The target is a LexA repressor DNA-binding domain-containing protein from Bacillaceae, and the binder is a 120-residue nanobody.

Target sequence: MFYYEEEHISRADRMKKQEEEIYTIIKDFIMKNKYSPSILEITKKSSVASKSTVFAYMHRLKNKGLIDWKPGTPRSISLTTLTEKAQ

Starting nanobody: QVQLQESGGGLVQAGGSLRLSCAASGSVTRDMVFDWDRQAPGKQRELVATIVYEGLTFYADSVKGRFTISRDNAKNTVYLQMNSLKPEDTAVYYCNASEVDDDDAIISYWGQGTQVTVSS

Structure prediction before any mutation:
């Protein structure tokens, strides 16, 4: 295992593609359904194998100001004001 | 049930370094994501750094290049190495662990915080 990632293709390219995929799944789900997806629903729609990996990408998206959620509350993912206002 | 204990805070002059530790005990799992957050007087809490079990890390722009988050999975301990400290870094620093429970809710555990004070 490399210090940066497991494989060369898994560094920046894999992380970027999977992060974008997770964001798109969340955004499209909320826009279509008008409520938050569960983490299981995100996982089932994604190329990522597990809820814990989806969750790690959600932390990355939250740190970038693209999503938020309420701890302890299922289905509480929201698209942040930064996404709505930054355009 | 997870308990988090921060340590390593203190008073340091600008340009100095500190290393914070967050010792996690109880039902710590590989699925947990660890954050360092900070809150300065009169300001909102802000995310500083994140680390997952596999070593994936994120940083706030204000600390990139100066702070490094790391973890020792055998000791269930997360570290924040803070270099080139500035007075603007003065805050209470909190360790946070988060996981997804069986009900698909995100559950968070917080430490009590450790004070970091950077004098000019």
């Amino acid at each position: 295992m490399f210090y940066y990632e497991e494989e060369h293709i898994s560094r920046a390219d894999r992380m970027k593609k999977q992060e974008e995929e997770i964001y798109t799944i969340i955004k499209d789900f909320i826009m279509k359904n008008k409520y938050s997806p569960s983490i299981l629903e995100i996982t089932k729609k994604s190329s990522v194998a597990s809820k814990s990996t989806v969750f790690a990408y959600m932390h990355r998206l939250k740190n970038k100001g693209l999503i938020d959620w309420k701890p302890g509350t299922p289905r509480s993912i929201s698209l942040t004001t930064l996404t709505e206002k930054a355009q | 049930q997870v308990q988090l204990q921060e340590s390593g805070g203190g008073l340091v002059q600008a340009g100095g370094s500190l290393r914070l530790s967050c010792a996690a005990s109880g039902s710590v799992t590989r699925d947990m994501v660890f954050d360092w957050d900070r809150q300065a007087p009169g300001k909102q809490r802000e995310l500083v750094a994140t680390i997952v079990y596999e070593g994936l890390t994120f940083y706030a722009d204000s600390v990139k290049g100066r702070f490094t988050i790391s973890r020792d999975n055998a000791k269930n301990t997360v570290y924040l190495q803070m270099n080139s400290l500035k007075p603007e870094d003065t805050a209470v620093y909190y360790c946070n662990a988060s996981e997804v429970d069986d009900d698909d809710a995100i559950i968070s555990y917080w430490g009590q915080g450790t004070q970091v004070t950077v004098s000019s």

The site is largely helical. It includes the target's M15, I39 and the stretch from K51 to N63, along with a loop running from W69 to R75. At the start, the binder's CDR2 rests on target M15 and R60, CDR1 touches F55, and CDR3 covers I39, F55 and the loop.

All structures and binding outcomes here are computed, not measured. Numbering is sequential along each chain, not an antibody scheme. Mutations are always in the binder, and the residues they contact belong to the target.

## Variant 1

The mutations are V to A at position 52, E to L at position 99 and I to T at position 106. Predicted affinity comes out ahead of the starting design, making this variant the current lead.

In CDR3, T106 gives up isoleucine's contact with target I39, keeps F55, W69 and the backbone hydrogen bond with G72, and adds a hydrogen bond to W69. A small polar side chain may suit this loop edge. Binder positions 52 and 99 only graze target A56 and F55, before and after. Binder V100 and D101 also pick up target K51, so credit cannot be assigned to one mutation.

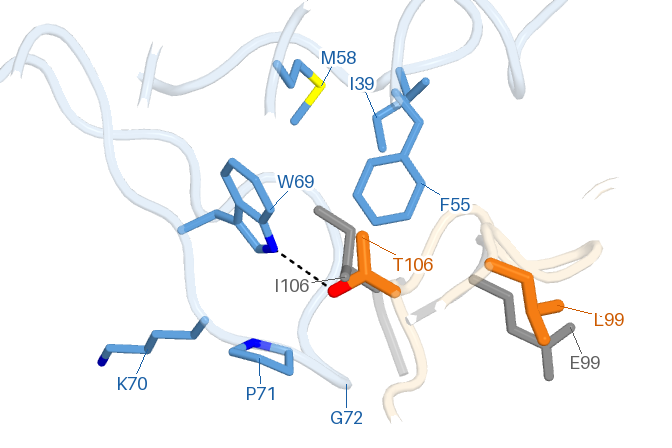
Positions 106 (I to T) and 99 (E to L) near target I39, F55, W69 and G72, with old side chains gray, new ones orange and target residues blue. In every panel, a dashed line is a polar contact in that particular model; only those that persist from model to model count as bonds in the text.

## Variant 2

Changing F to R at position 58, Y to W at position 59 and D to H at position 104 leaves the modelled hold looser than the current lead's.

The pose shifts. Binder F58 lies against target M15, A56, Y57 and R60, whereas arginine reaches only H59. W59 loses the backbone hydrogen bond to target R60. H104 keeps contact with I39 but lacks aspartate's hydrogen bonds to S38 and the I39 and L40 backbone, and its salt bridge with K51. Losing either the aromatic ring or the carboxylate could be costly.

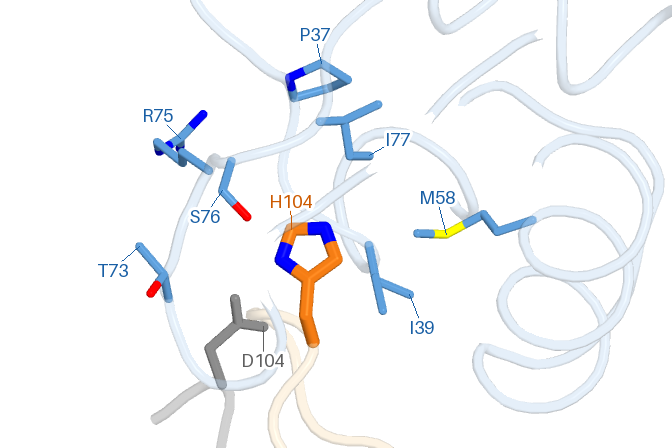
D to H at position 104 near target P37, I39 and R75, with the old binder laid onto the new pose.

## Variant 3

With T to A at position 57 and A to G at position 105, predicted engagement with the target fades.

The variant cannot be placed reliably. In the current lead, binder T57 only brushes target M15, while A105 sits on G72 and P74. Glycine removes that methyl group and may make CDR3 too flexible.

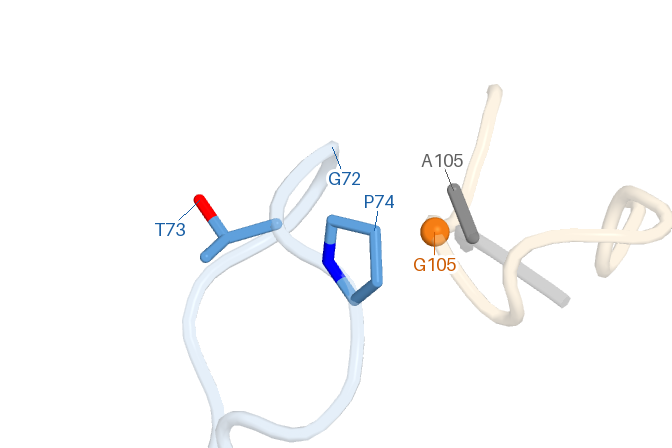
A to G at position 105 beside target G72, T73 and P74.

## Variant 4

With T to N at position 57 and D to N at position 102 in place, the target is predicted to be engaged better than by the current lead. Both mutations carry forward.

Binder N57 skims target M15 as threonine does, and N102 lightly touches K51 where aspartate has no steady partner. Elsewhere, binder T50 gains target H59 and binder L56 gains target A56, while binder E54 loses its hydrogen bond to target T53. These small changes do not clearly explain the gain.

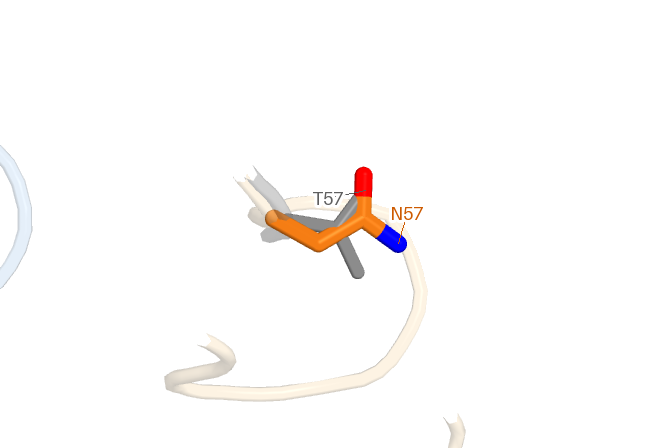
T to N at position 57, with no target residue close enough to draw.

## Variant 5

Once V to H at position 100 and D to E at position 101 are introduced, the computed interaction weakens sharply.

No dependable pose emerges. The current lead's V100 nestles against target I39, F55 and K51, where a larger, polar ring probably fits poorly. D101 bonds to K51 through its backbone, which glutamate could in principle also do.

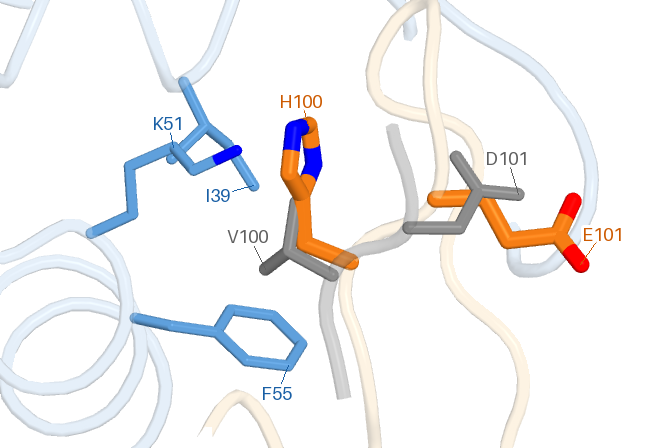
V to H at position 100 and D to E at position 101, near target I39, K51 and F55.

## Variant 6

In silico, V to T at position 33 with A to Y at position 52 should lower affinity greatly.

The binding geometry becomes uncertain. In CDR1, V33 contacts target F55, A56 and H59, and threonine would bring a hydroxyl into that largely nonpolar patch. Tyrosine may be too big where binder A52 just reaches target A56.

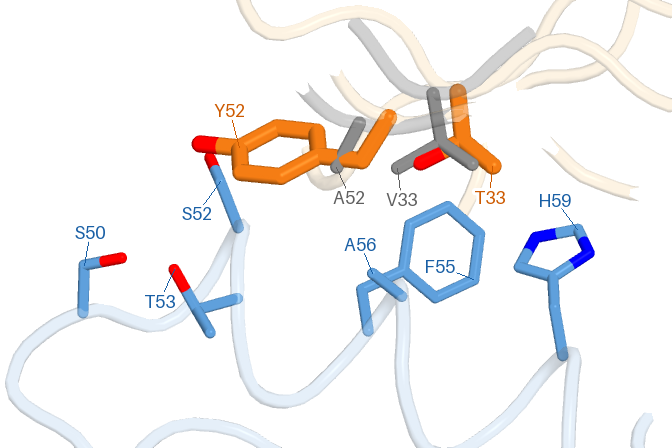
V to T at position 33 and A to Y at position 52, near target F55, A56 and H59.

## Variant 7

This variant has L to S at position 56 and V to I at position 100. Its predicted affinity falls far behind the current lead's.

The model settles on no trustworthy arrangement. Serine cannot supply the hydrophobic surface that binder L56 presents to target M15, A56 and Y57. Isoleucine keeps valine's chemistry, though its extra carbon could crowd target I39 and F55.

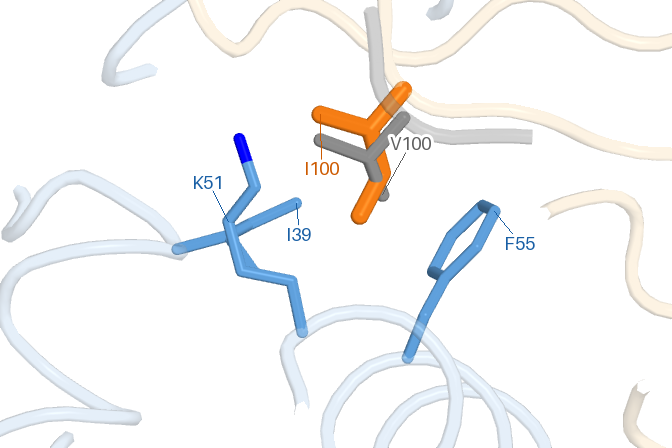
V to I at position 100 among target I39, K51 and F55.

## Variant 8

Changing Y to S at position 59, D to T at position 101 and D to P at position 104 leaves the modelled hold much looser.

The new contacts cannot be read with confidence. Binder Y59 and D101 use their backbones to bond with target R60 and K51. D104 is the likelier loss, since proline cannot reproduce its polar contacts with target S38, I39, L40 and K51 and also constrains CDR3.

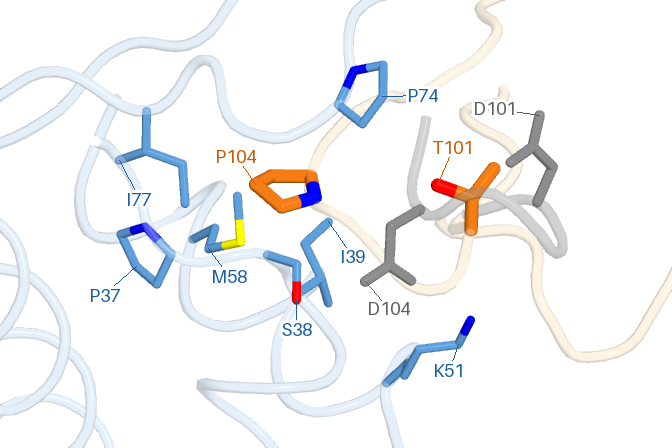
D to P at position 104 and D to T at position 101 near target S38, I39 and K51, laid onto the earlier pose.

## Variant 9

With D to Y at position 101 and T to R at position 106, predicted engagement drops steeply.

No convincing complex forms in the model. Binder T106 fits against target F55 and W69 while bonding to the G72 backbone, and arginine may be too long for that space. Tyrosine also removes a negative charge near target K51.

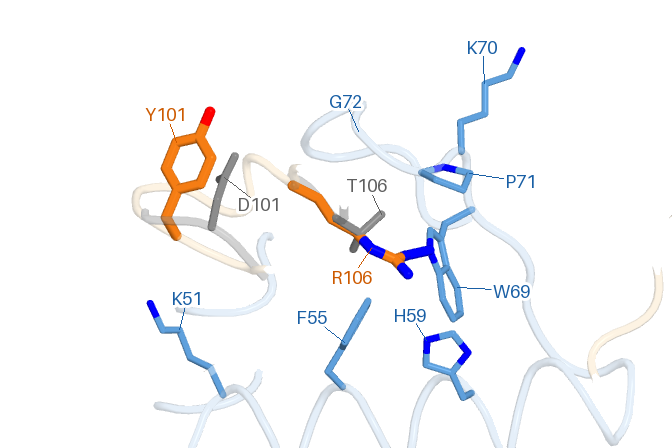
T to R at position 106 and D to Y at position 101, near target K51, F55, W69 and G72.

## Variant 10

With Y to F at position 53 and N to Q at position 57, the target is engaged worse than by the current lead, according to the prediction.

Dropping the hydroxyl ends binder Y53's faint contact with target T53, while Q57 still grazes M15. Binder E54 regains its hydrogen bond to target T53, so the contacts offer little explanation for the decline.

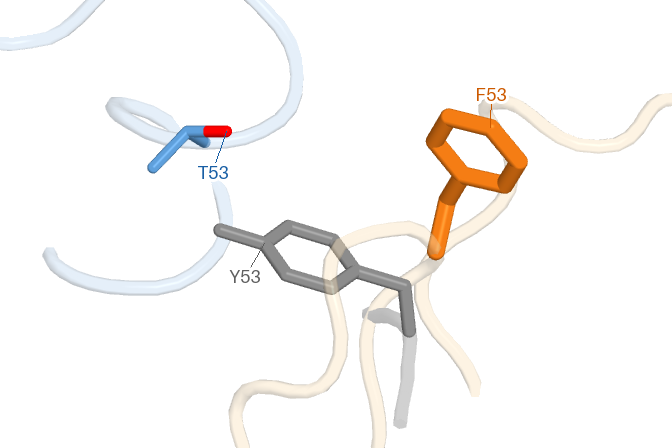
Y to F at position 53 beside target T53.

## Variant 11

Once D to S at position 31, A to T at position 52 and L to G at position 56 are introduced, the predicted interaction becomes far weaker.

The binder has no well-defined placement. Glycine strips away the side chain covering target M15, A56 and Y57, plausibly the main cost. The other mutations alter binder D31's contact with target S52 and add bulk near target A56.

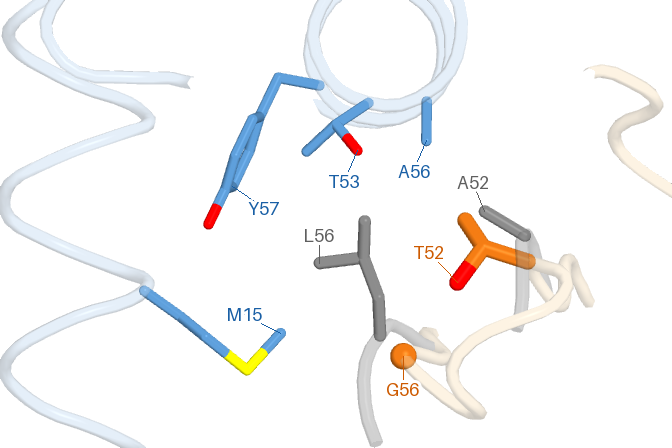
L to G at position 56 and A to T at position 52, near target M15, A56 and Y57.

## Variant 12

In silico, E to D at position 54 with A to R at position 105 should raise affinity substantially. This variant becomes the current lead.

Binder D54 lightly touches target T53, where glutamate has no lasting contact. R105 lies on target G72 and P74 as alanine does, perhaps covering more of them with its long aliphatic stem. Next door, binder D104 trades its hydrogen bond to S38 for one to the R75 backbone and gains P74. Binder L56 loses target A56, V100 loses K51, and binder K64 approaches the like-charged target R60. A better fit on the target's loop may outweigh these costs, though neither mutation is tested alone.

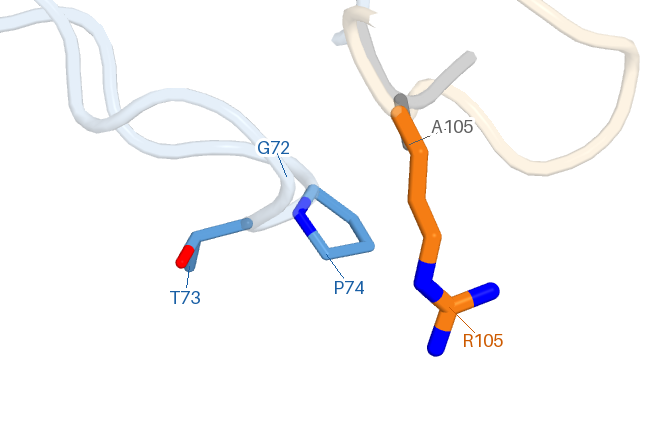
A to R at position 105 against target G72, T73 and P74.

## Variant 13

The mutations are L to G at position 56, L to E at position 99 and V to F at position 100. Predicted affinity comes out far below the current lead's.

The pose is unresolved. Glycine again uncovers target M15 and Y57, glutamate returns a charge to the fringe of F55, and phenylalanine may overfill valine's place between target I39 and F55.

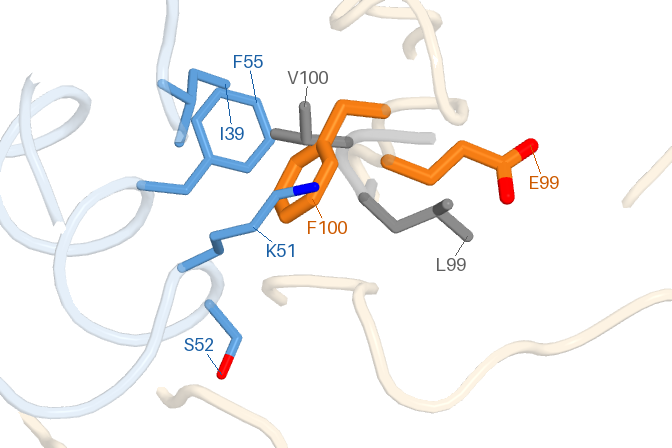
V to F at position 100 and L to E at position 99, near target I39 and F55.

## Variant 14

Changing S to F at position 98, D to E at position 103 and D to T at position 104 greatly loosens the computed hold.

No reliable geometry is found. Phenylalanine may clash where binder S98 meets target F55, and threonine probably cannot match D104's hydrogen bonds to the I39 and R75 backbone. Binder D103 has only a glancing contact with P74 to lose.

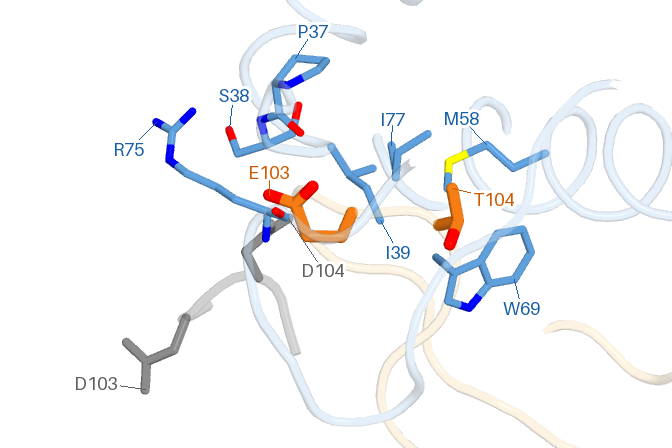
D to T at position 104 and D to E at position 103 near target S38, I39 and R75, laid onto the earlier pose.

## Variant 15

With L to G at position 56 and D to E at position 101, predicted engagement fades markedly.

The docking is again uncertain. Losing leucine's contact with target M15 and Y57 looks more serious than lengthening an acid whose backbone bonds to K51. However, both mutations appear in earlier variants that fare badly, so neither is cleared.

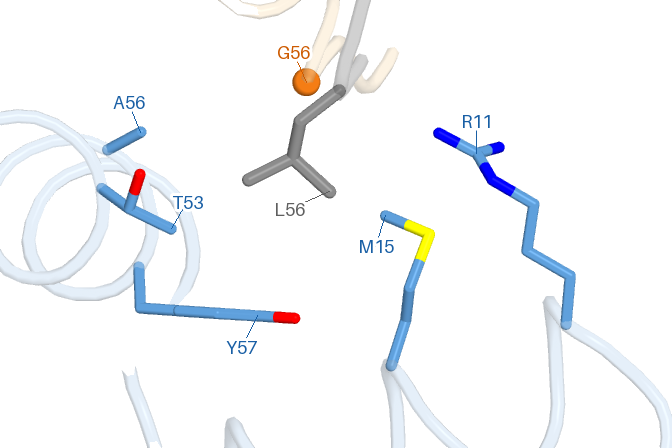
L to G at position 56 near target M15, A56 and Y57.

## Variant 16

With T to D at position 50 and D to R at position 104, modelled engagement is far worse than the current lead's.

The complex is poorly defined. Arginine reverses the charge and adds bulk where binder D104 bonds to the backbone of target I39 and R75. Aspartate introduces a charge where binder T50 just touches target H59.

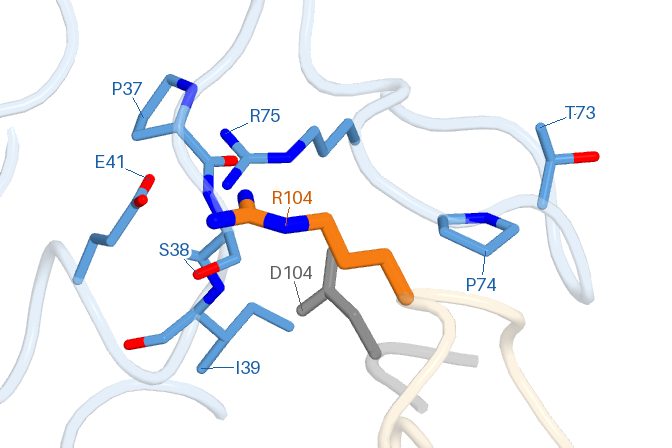
D to R at position 104 near target S38, I39 and R75, laid onto the earlier pose.

## Variant 17

Once D to S at position 31, V to L at position 100 and R to Y at position 105 are introduced, the predicted interaction weakens severely.

The model offers no firm pose. Leucine changes the shape presented to target I39 and F55, and a rigid tyrosine ring may follow G72 and P74 less well than arginine. Binder D31's contact with target S52 is marginal to begin with.

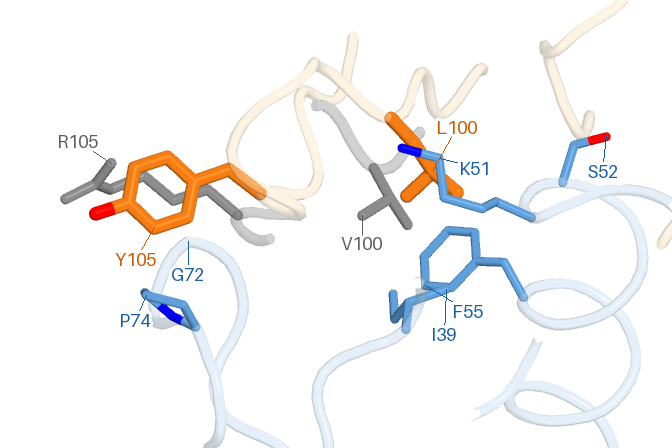
V to L at position 100 and R to Y at position 105, near target I39, F55, G72 and P74.

## Variant 18

In silico, D to Y at position 54, G to A at position 55 and D to N at position 101 should together reduce affinity by a wide margin.

Binder Y54 loses the light touch on target T53, A55 gains a backbone hydrogen bond to R11, and N101 keeps the one to K51. Binder V33 loses target H59, while D104 leaves P74 and R75 for closer contact with I39 and L40. That retreat from the loop may contribute, as may the loss of two negative charges facing a basic site.

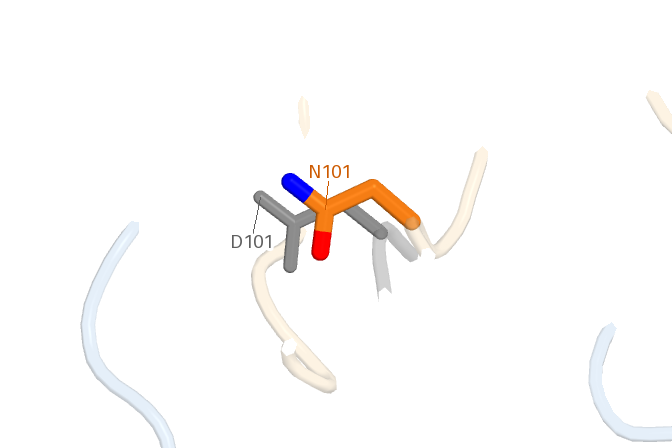
D to N at position 101, with no target residue close enough to draw.

## Variant 19

This variant has F to Y at position 58 and L to Y at position 99. Its predicted affinity trails the current lead's by a long way.

Binder Y58 keeps only target R60, losing M15, A56 and Y57, which suggests the hydroxyl is poorly accommodated. Y99 grazes target F55 as leucine does. Binder D104 again moves from P74 and R75 toward I39 and L40.

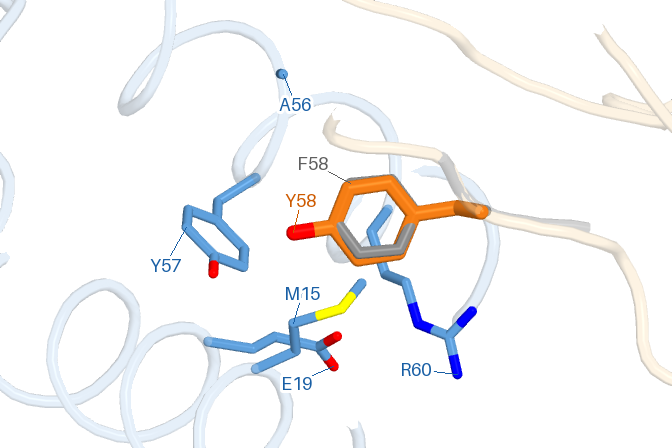
F to Y at position 58 near target M15, A56, Y57 and R60.

## What the target favors

Variant 12 is the best design overall, combining the mutations of variants 1, 4 and 12. It is predicted to bind far better than the start, with moderate confidence in its interface.

Final nanobody: QVQLQESGGGLVQAGGSLRLSCAASGSVTRDMVFDWDRQAPGKQRELVATIAYDGLNFYADSVKGRFTISRDNAKNTVYLQMNSLKPEDTAVYYCNASLVDNDDRTISYWGQGTQVTVSS

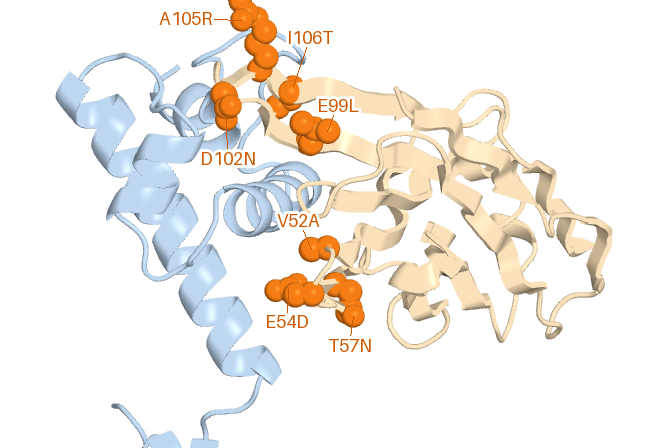
The final complex, with the target pale blue, the binder pale orange and side chains that differ from the start as orange spheres.

Every variant carries several mutations, so individual preferences are inferences. On the helical face, the predictions favor hydrophobic binder side chains: L56 and F58 over target M15 and Y57, V33 against F55, A56 and H59, and a compact V100 between I39 and F55. Small S98 also sits on target F55.

Toward the target's loop, they favor aspartate at binder position 104 for hydrogen bonds to the I39 and R75 backbone, arginine at 105 along G72 and P74, and threonine at 106 beside F55 and G72. Binder D101, near target K51, is also best retained.

The predictions argue against shrinking binder position 56, adding polarity at 33 or 58, enlarging 98, 100 or 106, and replacing either D101 or D104.